Swapping residues in a minibinder against Mbeg1-like protein

The target is Mbeg1-like protein from Neisseria sp., and the binder is a 77-residue minibinder.

Target sequence: MRELNKQDFALLSAHVYGDMDGKLVLNKNREIDLNGITYRVVKQSENKVNGYFGAIYQRLDTKDLITVHRGSQDIADVKTDMLMARDHINRQYKDAEELTNYAISLTESSNPQFKNARIYQTGHSLGGSVAELCGNNFNQQTHTFNAFGAANLKEAKPNPYAAQLITNHRMGGDFVAAGAPHLGKEIVYAKPEEIQLLKNGGYGNGNPKDNKLFLDSDNFFYPTPVPMV

Starting binder sequence: MKYNIKIEGNVITAYVPKRLFSFDEDVDVRFRVYPEDADPDDSDDYEEYTVPVEEVKGLIIISEEDNLEIIIHLKEK

A model of the two together, with the target as the first chain:
């Protein structure tokens, strides 16, 4: 059985967006084939008041559980309002915490389908921010994709192991991912045209203090609130 | 602190402190490599490497606390 790689987590993070009208894209117990691995959704959680949606996928060969948090289905509002993004994530964390506790309860049960299964966290965009919090607070391996950074969010607990647990994958031109500092480590992928955006945001200007991926509220393209693209 | 550049085919990998990585005026990828144990703030003993952006297929930056791992994929000829 091969280990999950970043592409597997990216595909899961995309799959959870499924049917946006509230119908189960995640037909319970239906097998889902992604990148040569077969999954089944064993739990989903939706809160229509705050817009939270998440699901636990189980990898059928290893029994491992992947908690996948759905991000915003319209990221235009996130591009224009970092404070609304922060409030959105804070409101959804309690639902994500409950779903994560449910995954833990499965692994602690006597049911051989779930007993001692490993738990992973993943998500895209605002769902990635929620995944950062869950992975950080529950000490679980985490991969995020273009996530709004969660390090300064109220629910983030101190964790000296965050950089070993959490990997945040970010396109160099993604302004949501540049909006706030991340829990864990960050990997930036830049096409040649995105290199200019990084430079305009102050990345790589020869000043170590400016080798951050966001970060000056006066810089429209980078770093705060969010770089264009 | 150990600063290494490795070139394997069309891939350049560098491991450098964050303060030693920069883009130049033409957005070329530029970094300085100092001898191990050199103080980059007080030393002129470095080599400077510049990769023209038009030769770049893609750039990957792995950010750690104080260092970057930089992976440059070059266009094939």
């Amino acid at each position: 059985m091969r280990e999950l790689n970043k592409q597997d987590f990216a595909l899961l993070s995309a799959h959870v967006y499924g049917d946006m009208d509230g119908k189960l894209v995640l037909n319970k117990n239906r097998e889902i084939d992604l990148n040569g691995i077969t999954y089944r959704v064993v739990k989903q959680s939706e809160n229509k008041v705050n817009g939270y949606f998440g699901a636990i996928y189980q990898r059928l060969d290893t029994k491992d559980l992947i908690t996948v948090h759905r991000g915003s289905q319209d990221i235009a509002d996130v591009k224009t309002d970092m404070l609304m993004a922060r409030d959105h994530i804070n409101r959804q964390y309690k639902d994500a915490e409950e779903l994560t506790n449910y995954a833990i309860s499965l692994t602690e049960s006597s049911n051989p389908q779930f007993k001692n299964a490993r738990i992973y966290q993943t998500g895209h965009s605002l769902g990635g921010s929620v995944a950062e919090l869950c992975g950080n607070n529950f000490n679980q391996q985490t991969h995020t994709f273009n996530a709004f950074g969660a390090a300064n969010l109220k629910e983030a607990k101190p964790n000296p192991y965050a950089a070993q647990l959490i990997t945040n994958h970010r396109m160099g031109g993604d302004f949501v991912a540049a909006g706030a500092p991340h829990l864990g480590k960050e990997i930036v992928y830049a096409k040649p045209e995105e290199i200019q955006l990084l430079k305009n945001g102050g990345y790589g200007n020869g000043n170590p203090k400016d080798n951050k991926l966001f970060l000056d509220s006066d810089n429209f393209f980078y770093p705060t609130p969010v770089p264009m693209v | 602190m150990k600063y290494n550049i490795k070139i394997e085919g069309n891939v350049i990998t560098a491991y450098v402190p964050k303060r030693l990585f920069s883009f130049d005026e033409d957005v070329d990828v530029r970094f300085r490599v100092y001898p191990e144990d050199a103080d980059p703030d007080d030393s002129d003993d470095y080599e400077e490497y510049t990769v023209p952006v038009e030769e770049v297929k893609g750039l990957i930056i792995i950010s750690e606390e104080d260092n970057l791992e930089i992976i440059i994929h070059l266009k094939e000829k």

The structures and binding effects described here are plausible, but all of them are computed predictions and none has been measured.

The first design carried Val27→Ser + Ile61→Met, and computed binding went up against the starting binder. Residue 27 lies on the binder's fourth strand, where Val had packed against target Gln196 and Lys199; Ser instead hydrogen-bonded to Gln196. Residue 61, on the sixth strand, kept its backbone pairing with target Val188 and its contact with Tyr203, while Met also packed on Val188. A small polar side chain probably suits Gln196 better than Val did, but the two swaps were not separated. Both entered the baseline.

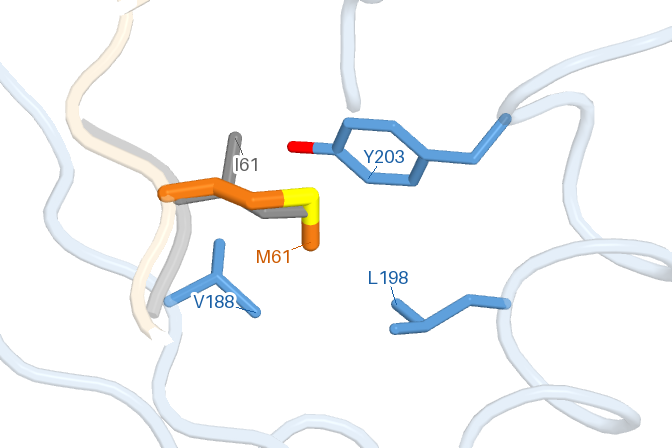
Ile61→Met, with the old side chain in gray, the new one in orange and target residues Val188, Leu198 and Tyr203 in blue. Dashes in these pictures mark polar contacts in a single prediction; the text follows the consensus of the predictions, so the two can differ.

The next design combined Glu25→Leu + Gly58→Ser, and it was predicted to destabilize the complex. In the baseline, loop residue Glu25 only grazed target Lys199. Leu25 packed on Ile195, Leu198, Lys199 and Tyr203, yet the whole binder shifted, Phe23 let go of Ile195 and Lys199, and Asp24 lost its backbone hydrogen bond to Lys199. Ser58 touched Ala190 as lightly as Gly had. Giving up a negative charge near Lys199 may have contributed. The baseline stayed as it was.

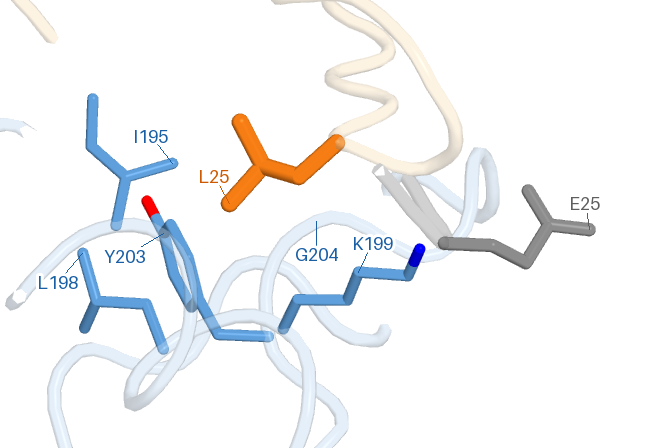
Glu25→Leu near target residues Ile195, Leu198, Lys199, Tyr203 and Gly204, with the old binder laid onto the new pose.

Gly58→Leu was then tried alone, and computed binding went up. This position begins the stretch of the sixth strand that runs along the target's edge. Gly had brushed Ala190; Leu packed on both Tyr189 and Ala190. Elsewhere, Lys18 gained a backbone hydrogen bond to target Asn211, and Val56 lost its packing on Pro192. The likely reason is simply added nonpolar surface where Gly had no side chain to offer. Leu58 joined the baseline.

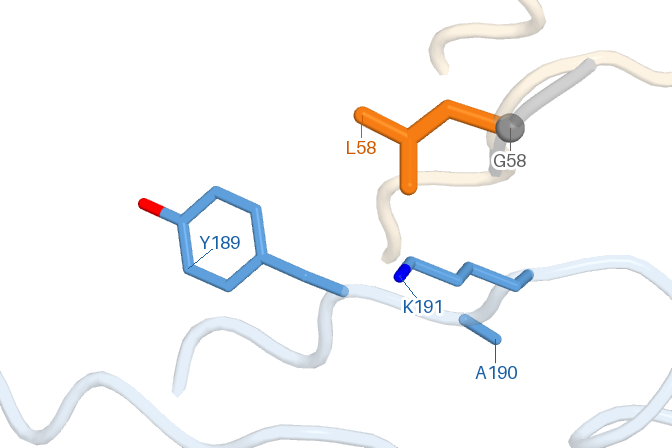
Gly58→Leu beside target residues Tyr189, Ala190 and Lys191.

Arg19→Glu + Met61→Ile followed, and computed binding stayed about level. Loop residue 19 packed on target Pro208 with either side chain, despite the reversal of charge. At 61, the backbone pairing with Val188 survived, while the side chain exchanged packing on Val188 for packing on Tyr203. Ile and Met are both sizeable and nonpolar, which may be why neither stood out. The baseline was unchanged.

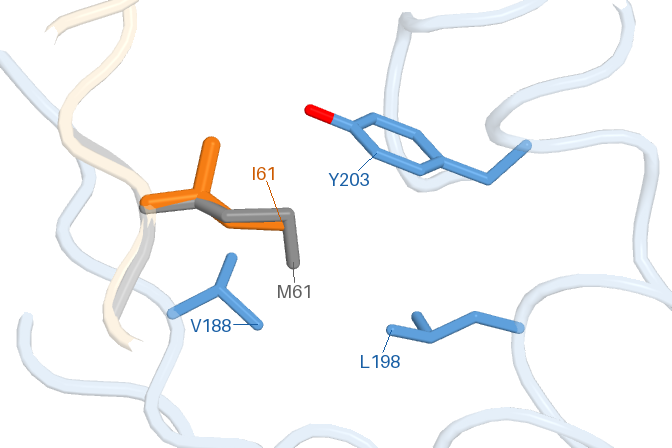
Met61→Ile beside target residues Val188, Leu198 and Tyr203.

With Lys57→Arg + Leu58→Met, the predicted effect was again negligible. Residue 57 touched target Lys191 and Pro192 lightly before and after, and its positive charge was kept. Met58 held on to Tyr189 and Ala190 and added Lys191. One long nonpolar side chain seems to have done the work of another. Neither swap was carried forward.

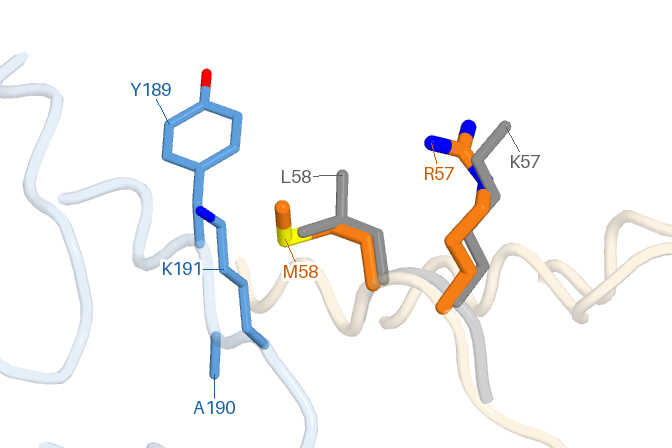
Lys57→Arg and Leu58→Met near target residues Tyr189, Ala190 and Lys191.

Asp24→Met + Val56→Leu came next, and computed binding fell sharply. The model could not settle on a reliable placement, so the new contacts cannot be read. In the baseline, Asp24, on the third strand, made a backbone hydrogen bond to target Lys199, and loop residue Val56 lightly touched Pro192 and Ile195. Loss of a negative charge near Lys199 is one possible cause, though the pair leaves it unproven. The baseline held.

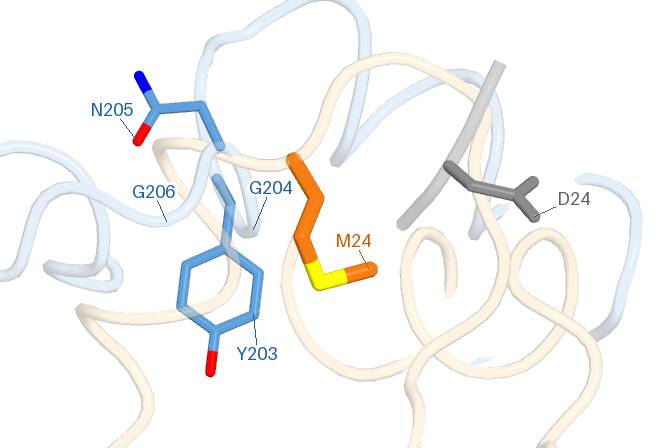
Asp24→Met, laid onto the earlier design's pose, with target residues Tyr203, Gly204, Asn205 and Gly206.

Leu58→Ala + Ile62→Leu was also predicted to destabilize the complex severely, once more without a trustworthy pose. Before the swaps, Leu58 packed on target Tyr189 and Ala190, and Ile62, farther along the same strand, packed on Ile187. Ala is much smaller than Leu and would be expected to cover less of the target, but Ile62→Leu could equally be to blame. Both were dropped.

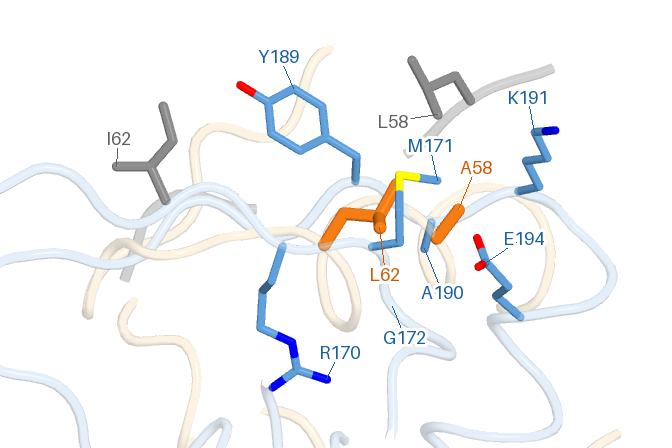
Leu58→Ala and Ile62→Leu, laid onto the earlier design's pose, with target residues Arg170, Met171, Gly172, Tyr189, Ala190, Lys191 and Glu194.

In the design with Arg19→Leu + Phe23→Met, computed binding went down. Leu19 still packed on Pro208. Phe23, on the third strand, had packed on target Ile195, Leu198, Lys199 and Tyr203 and paired through its backbone with Gly204; Met23 lost the Lys199 contact and that pairing. Lys18 also lost its hydrogen bond to Asn211. Met lacks the aromatic ring of Phe, which may matter in this pocket. The baseline kept Arg19 and Phe23.

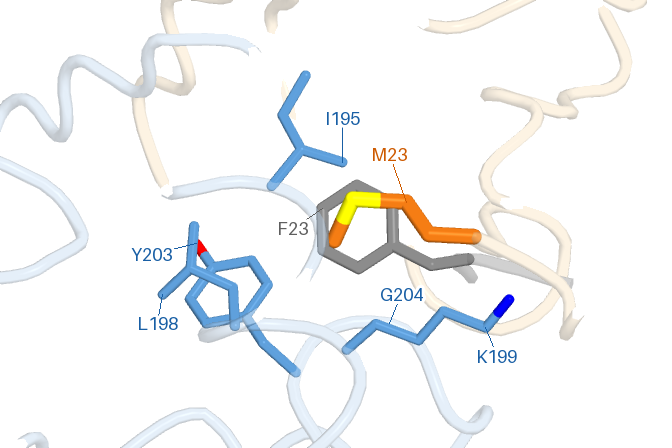
Phe23→Met among target residues Ile195, Leu198, Lys199, Tyr203 and Gly204.

Leu59→Phe + Ile60→Tyr brought a large predicted loss, and no dependable pose emerged. In the baseline, Leu59 paired through its backbone with target Ala190 and packed on Ile195, while neighboring Ile60 packed on Tyr189. Two bulky aromatic side chains in a row may have been too large for this strand, although the model cannot show which one did the harm. Neither was kept.

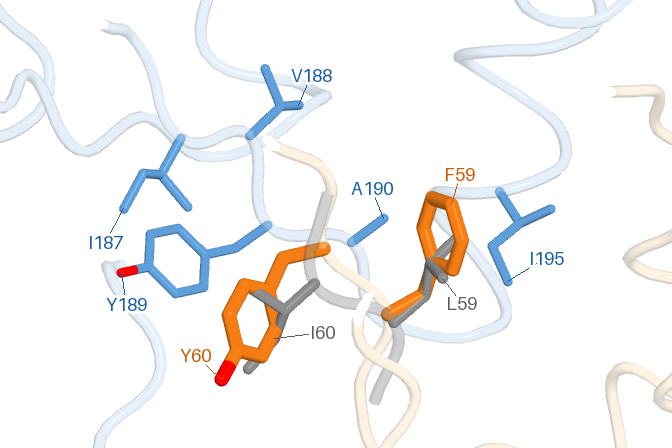
Leu59→Phe and Ile60→Tyr near target residues Ile187, Val188, Tyr189, Ala190 and Ile195.

Glu25→Lys + Ser27→Met was predicted to destabilize the complex. Residue 25 lost its backbone hydrogen bond to Lys199 and merely grazed it, and Met27 packed on Gln196 where Ser had hydrogen-bonded. The backbone bonds from Lys18 to Asn211 and between Phe23 and Gly204 vanished too. Lys25 places a positive charge near the target's positive Lys199, a plausible source of repulsion. The baseline remained in place.

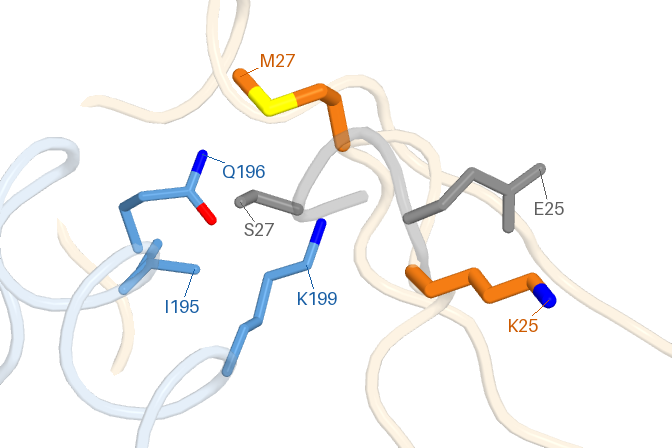
Glu25→Lys and Ser27→Met near target residues Ile195, Gln196 and Lys199.

Phe21→Ala + Leu58→Phe followed, and computed binding dropped steeply. On the third strand, Phe21 had touched target Gly204, Gly206 and Asn211 lightly; Ala21 barely reached Gly204 and Asn205. Phe58 lost the packing on Tyr189 and only skimmed Ala190 and Lys191. The backbone bonds of Lys18 and Phe23 were lost as well. The bulkier ring may fit poorly at 58, but the swap at 21 clouds the verdict. The baseline was retained.

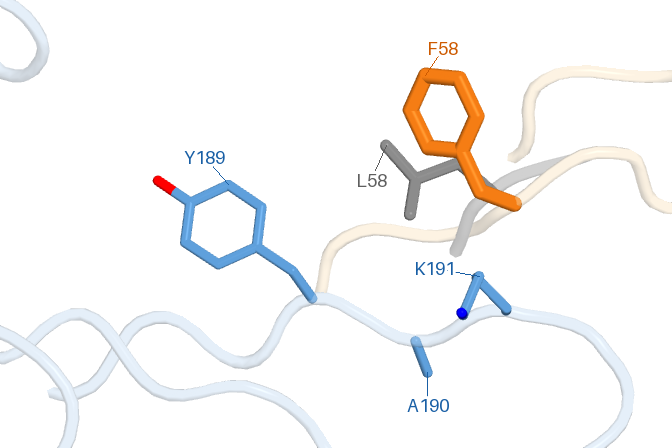
Leu58→Phe beside target residues Tyr189, Ala190 and Lys191.

For Asp26→Trp + Lys57→Leu, the predicted loss was again large, with the binder's placement left uncertain. Loop residue Asp26 had only brushed target Lys199, and Lys57 had only brushed Lys191 and Pro192, so the lost contacts explain little. Trp is far bulkier than Asp, which may have been hard to accommodate. Neither swap advanced.

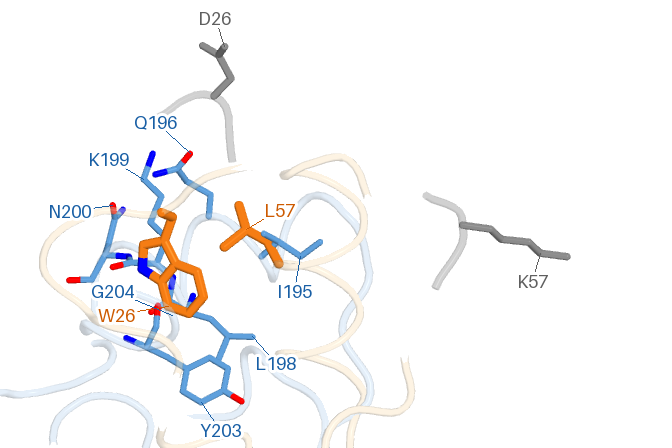
Asp26→Trp and Lys57→Leu, laid onto the earlier design's pose, with target residues Ile195, Gln196, Leu198, Lys199, Asn200, Tyr203 and Gly204.

Ser22→Asp + Met61→Ile left computed binding essentially where it was. On the third strand, Asp22 packed on target Gly204 and Asn205, where Ser had made only light contact with Gly204 and Gly206. Ile61 repeated its earlier behavior, keeping the backbone pairing with Val188 and exchanging side-chain contact there for Tyr203. The extra contact at 22 brought no visible benefit. The baseline did not change.

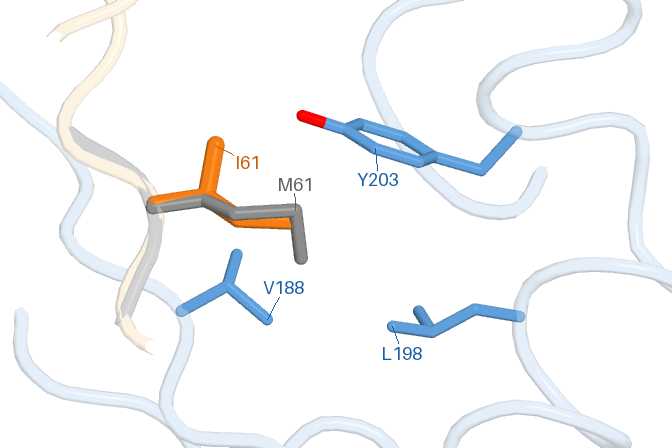
Met61→Ile beside target residues Val188, Leu198 and Tyr203, here in the design that also carried Ser22→Asp.

Arg19→Leu + Leu59→Ile also made little difference to computed binding. Leu19 touched Pro208 and Asn211 only lightly. Ile59 kept the backbone pairing with target Ala190 but packed on Ala190 instead of Ile195. Val56 regained Pro192, while hydrogen bonds from Lys18 to Asn211 and from Ser27 to Gln196 disappeared. Leu and Ile are alike in size and polarity, which fits the small effect. The baseline carried on unaltered.

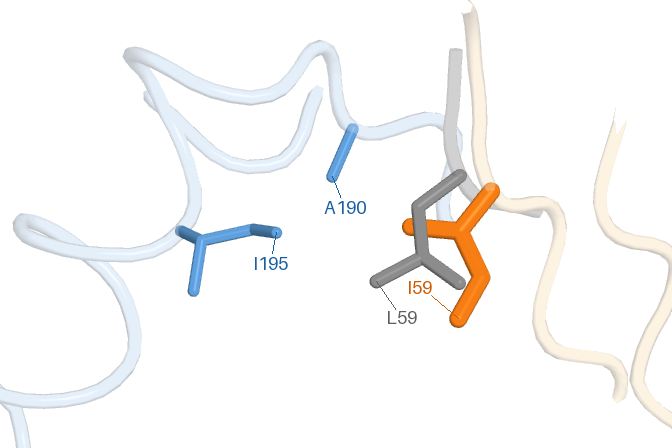
Leu59→Ile beside target residues Ala190 and Ile195.

With Tyr15→Phe + Ser63→Asn, computed binding went up. Residue 15, on the second strand, had no steady target contact before or after. At 63, near the end of the sixth strand, the backbone pairing with target Glu186 persisted, and Asn added hydrogen bonds to Glu186 and Tyr203. Ile62 gained packing on Lys185, while Lys18 lost its bond to Asn211. The longer polar side chain of Asn probably helped, though a contribution from Phe15 cannot be excluded. Both swaps entered the baseline.

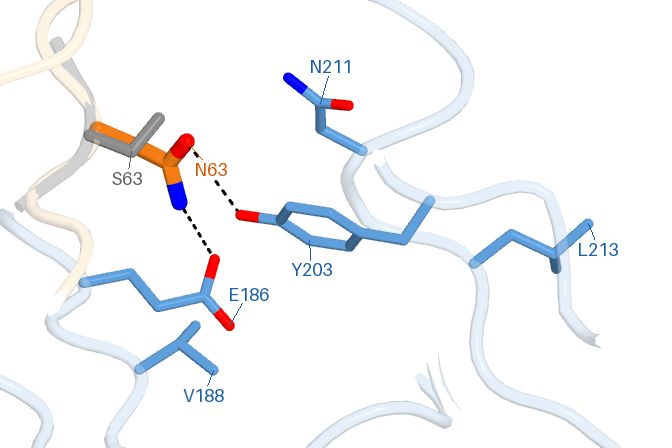
Ser63→Asn near target residues Glu186, Val188, Tyr203, Asn211 and Leu213.

Asp26→Glu was tested alone, and it was predicted to destabilize the complex. Both side chains are negative and both only grazed target Lys199, so the contacts do not account for the drop. Glu is slightly longer, and this loop may tolerate little extra length. Asp26 stayed in the baseline.

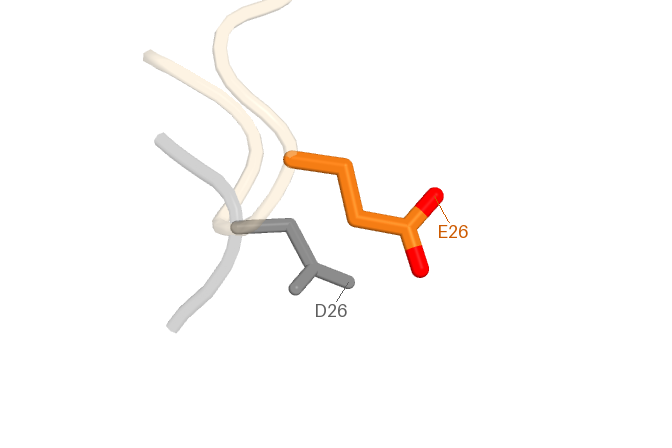
Asp26→Glu, with no target residue close enough to be drawn.

Val53→Ile + Glu65→Gly was predicted to stabilize the complex. Loop residue 53 already packed on target Pro192 and Ile195, and Ile extended that contact to Gln196. Residue 65 touched nothing on the target in either form. Elsewhere, Met61 moved from Tyr203 to Leu213, Phe23 lost Tyr203, and Asn63 and Leu68 packed on Phe214. The slightly larger nonpolar side chain at 53 is a reasonable explanation, but the part played by Gly65 is unknown. Both became part of the baseline.

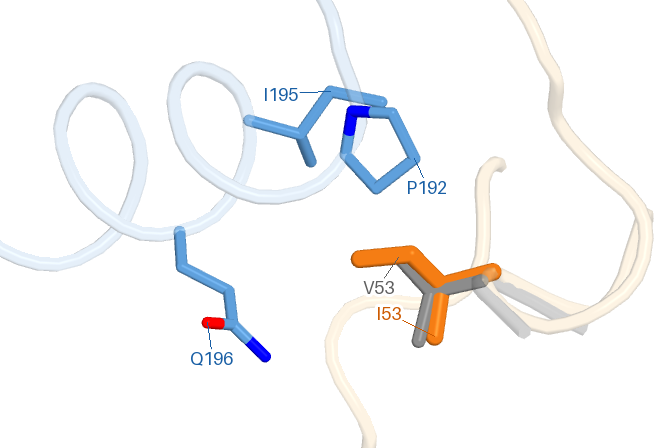
Val53→Ile beside target residues Pro192, Ile195 and Gln196.

Ser27→Lys + Ile62→Leu then sent computed binding down sharply, and the pose could not be trusted. In the baseline, Ser27 hydrogen-bonded to target Lys199, and Ile62 packed on Lys185 and Ile187. A Lys at 27 would set like charges near each other, a possible cause, but Ile62→Leu was present too. The baseline was left intact.

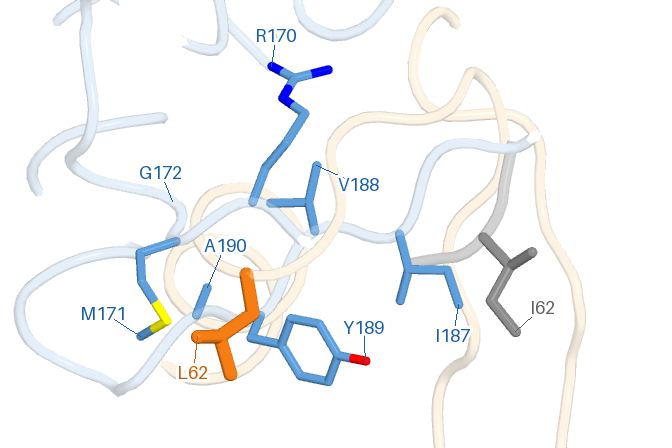
Ile62→Leu, laid onto the earlier design's pose, with target residues Arg170, Met171, Gly172, Ile187, Val188, Tyr189 and Ala190.

The overall best was therefore the baseline carrying Tyr15→Phe, Val27→Ser, Val53→Ile, Gly58→Leu, Ile61→Met, Ser63→Asn and Glu65→Gly, with computed binding far above that of the starting binder.

Final binder sequence: MKYNIKIEGNVITAFVPKRLFSFDEDSDVRFRVYPEDADPDDSDDYEEYTVPIEEVKLLIMINEGDNLEIIIHLKEK

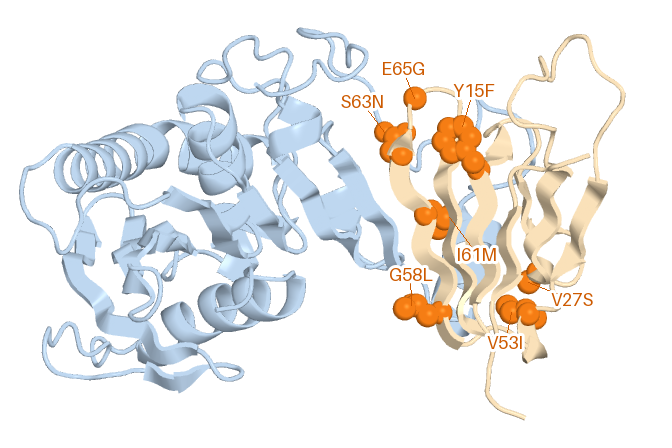
The whole final complex, with the target in pale blue, the binder in pale orange and the side chains that differ from the start shown as orange spheres.

The predictions favor a binder whose sixth strand pairs with the target's edge strand, through the backbones of residues 59, 61 and 63 against target Ala190, Val188 and Glu186. Along that strand, position 58 wants a long nonpolar side chain: Leu clearly beat Gly, Met looked equivalent, and Ala and Phe appeared only in failing pairs. Leu or Ile served at 59, and Met or Ile at 61. Ile is the safer choice at 62, since Leu occurred in two badly failing designs, though never alone. Asn is favored at 63, with the caveat that its side-chain hydrogen bonds are absent from the final model, where it packs on Phe214 instead.

Around the target's helix, the predictions favor Ile at 53, a small polar Ser at 27 and aromatic Phe at 23. Near target Lys199, keeping Asp24, Glu25 and Asp26 is advisable. The evidence is cleanest at 26, where even Glu cost predicted binding; at 24 and 25 the losing swaps always came with partners. Position 19 appears tolerant. What to avoid, as far as these predictions go, is added positive charge near Lys199, paired aromatics at 59 and 60, and any assumption that more contacts mean stronger binding: Leu25 gained several in a design that was predicted to bind less well.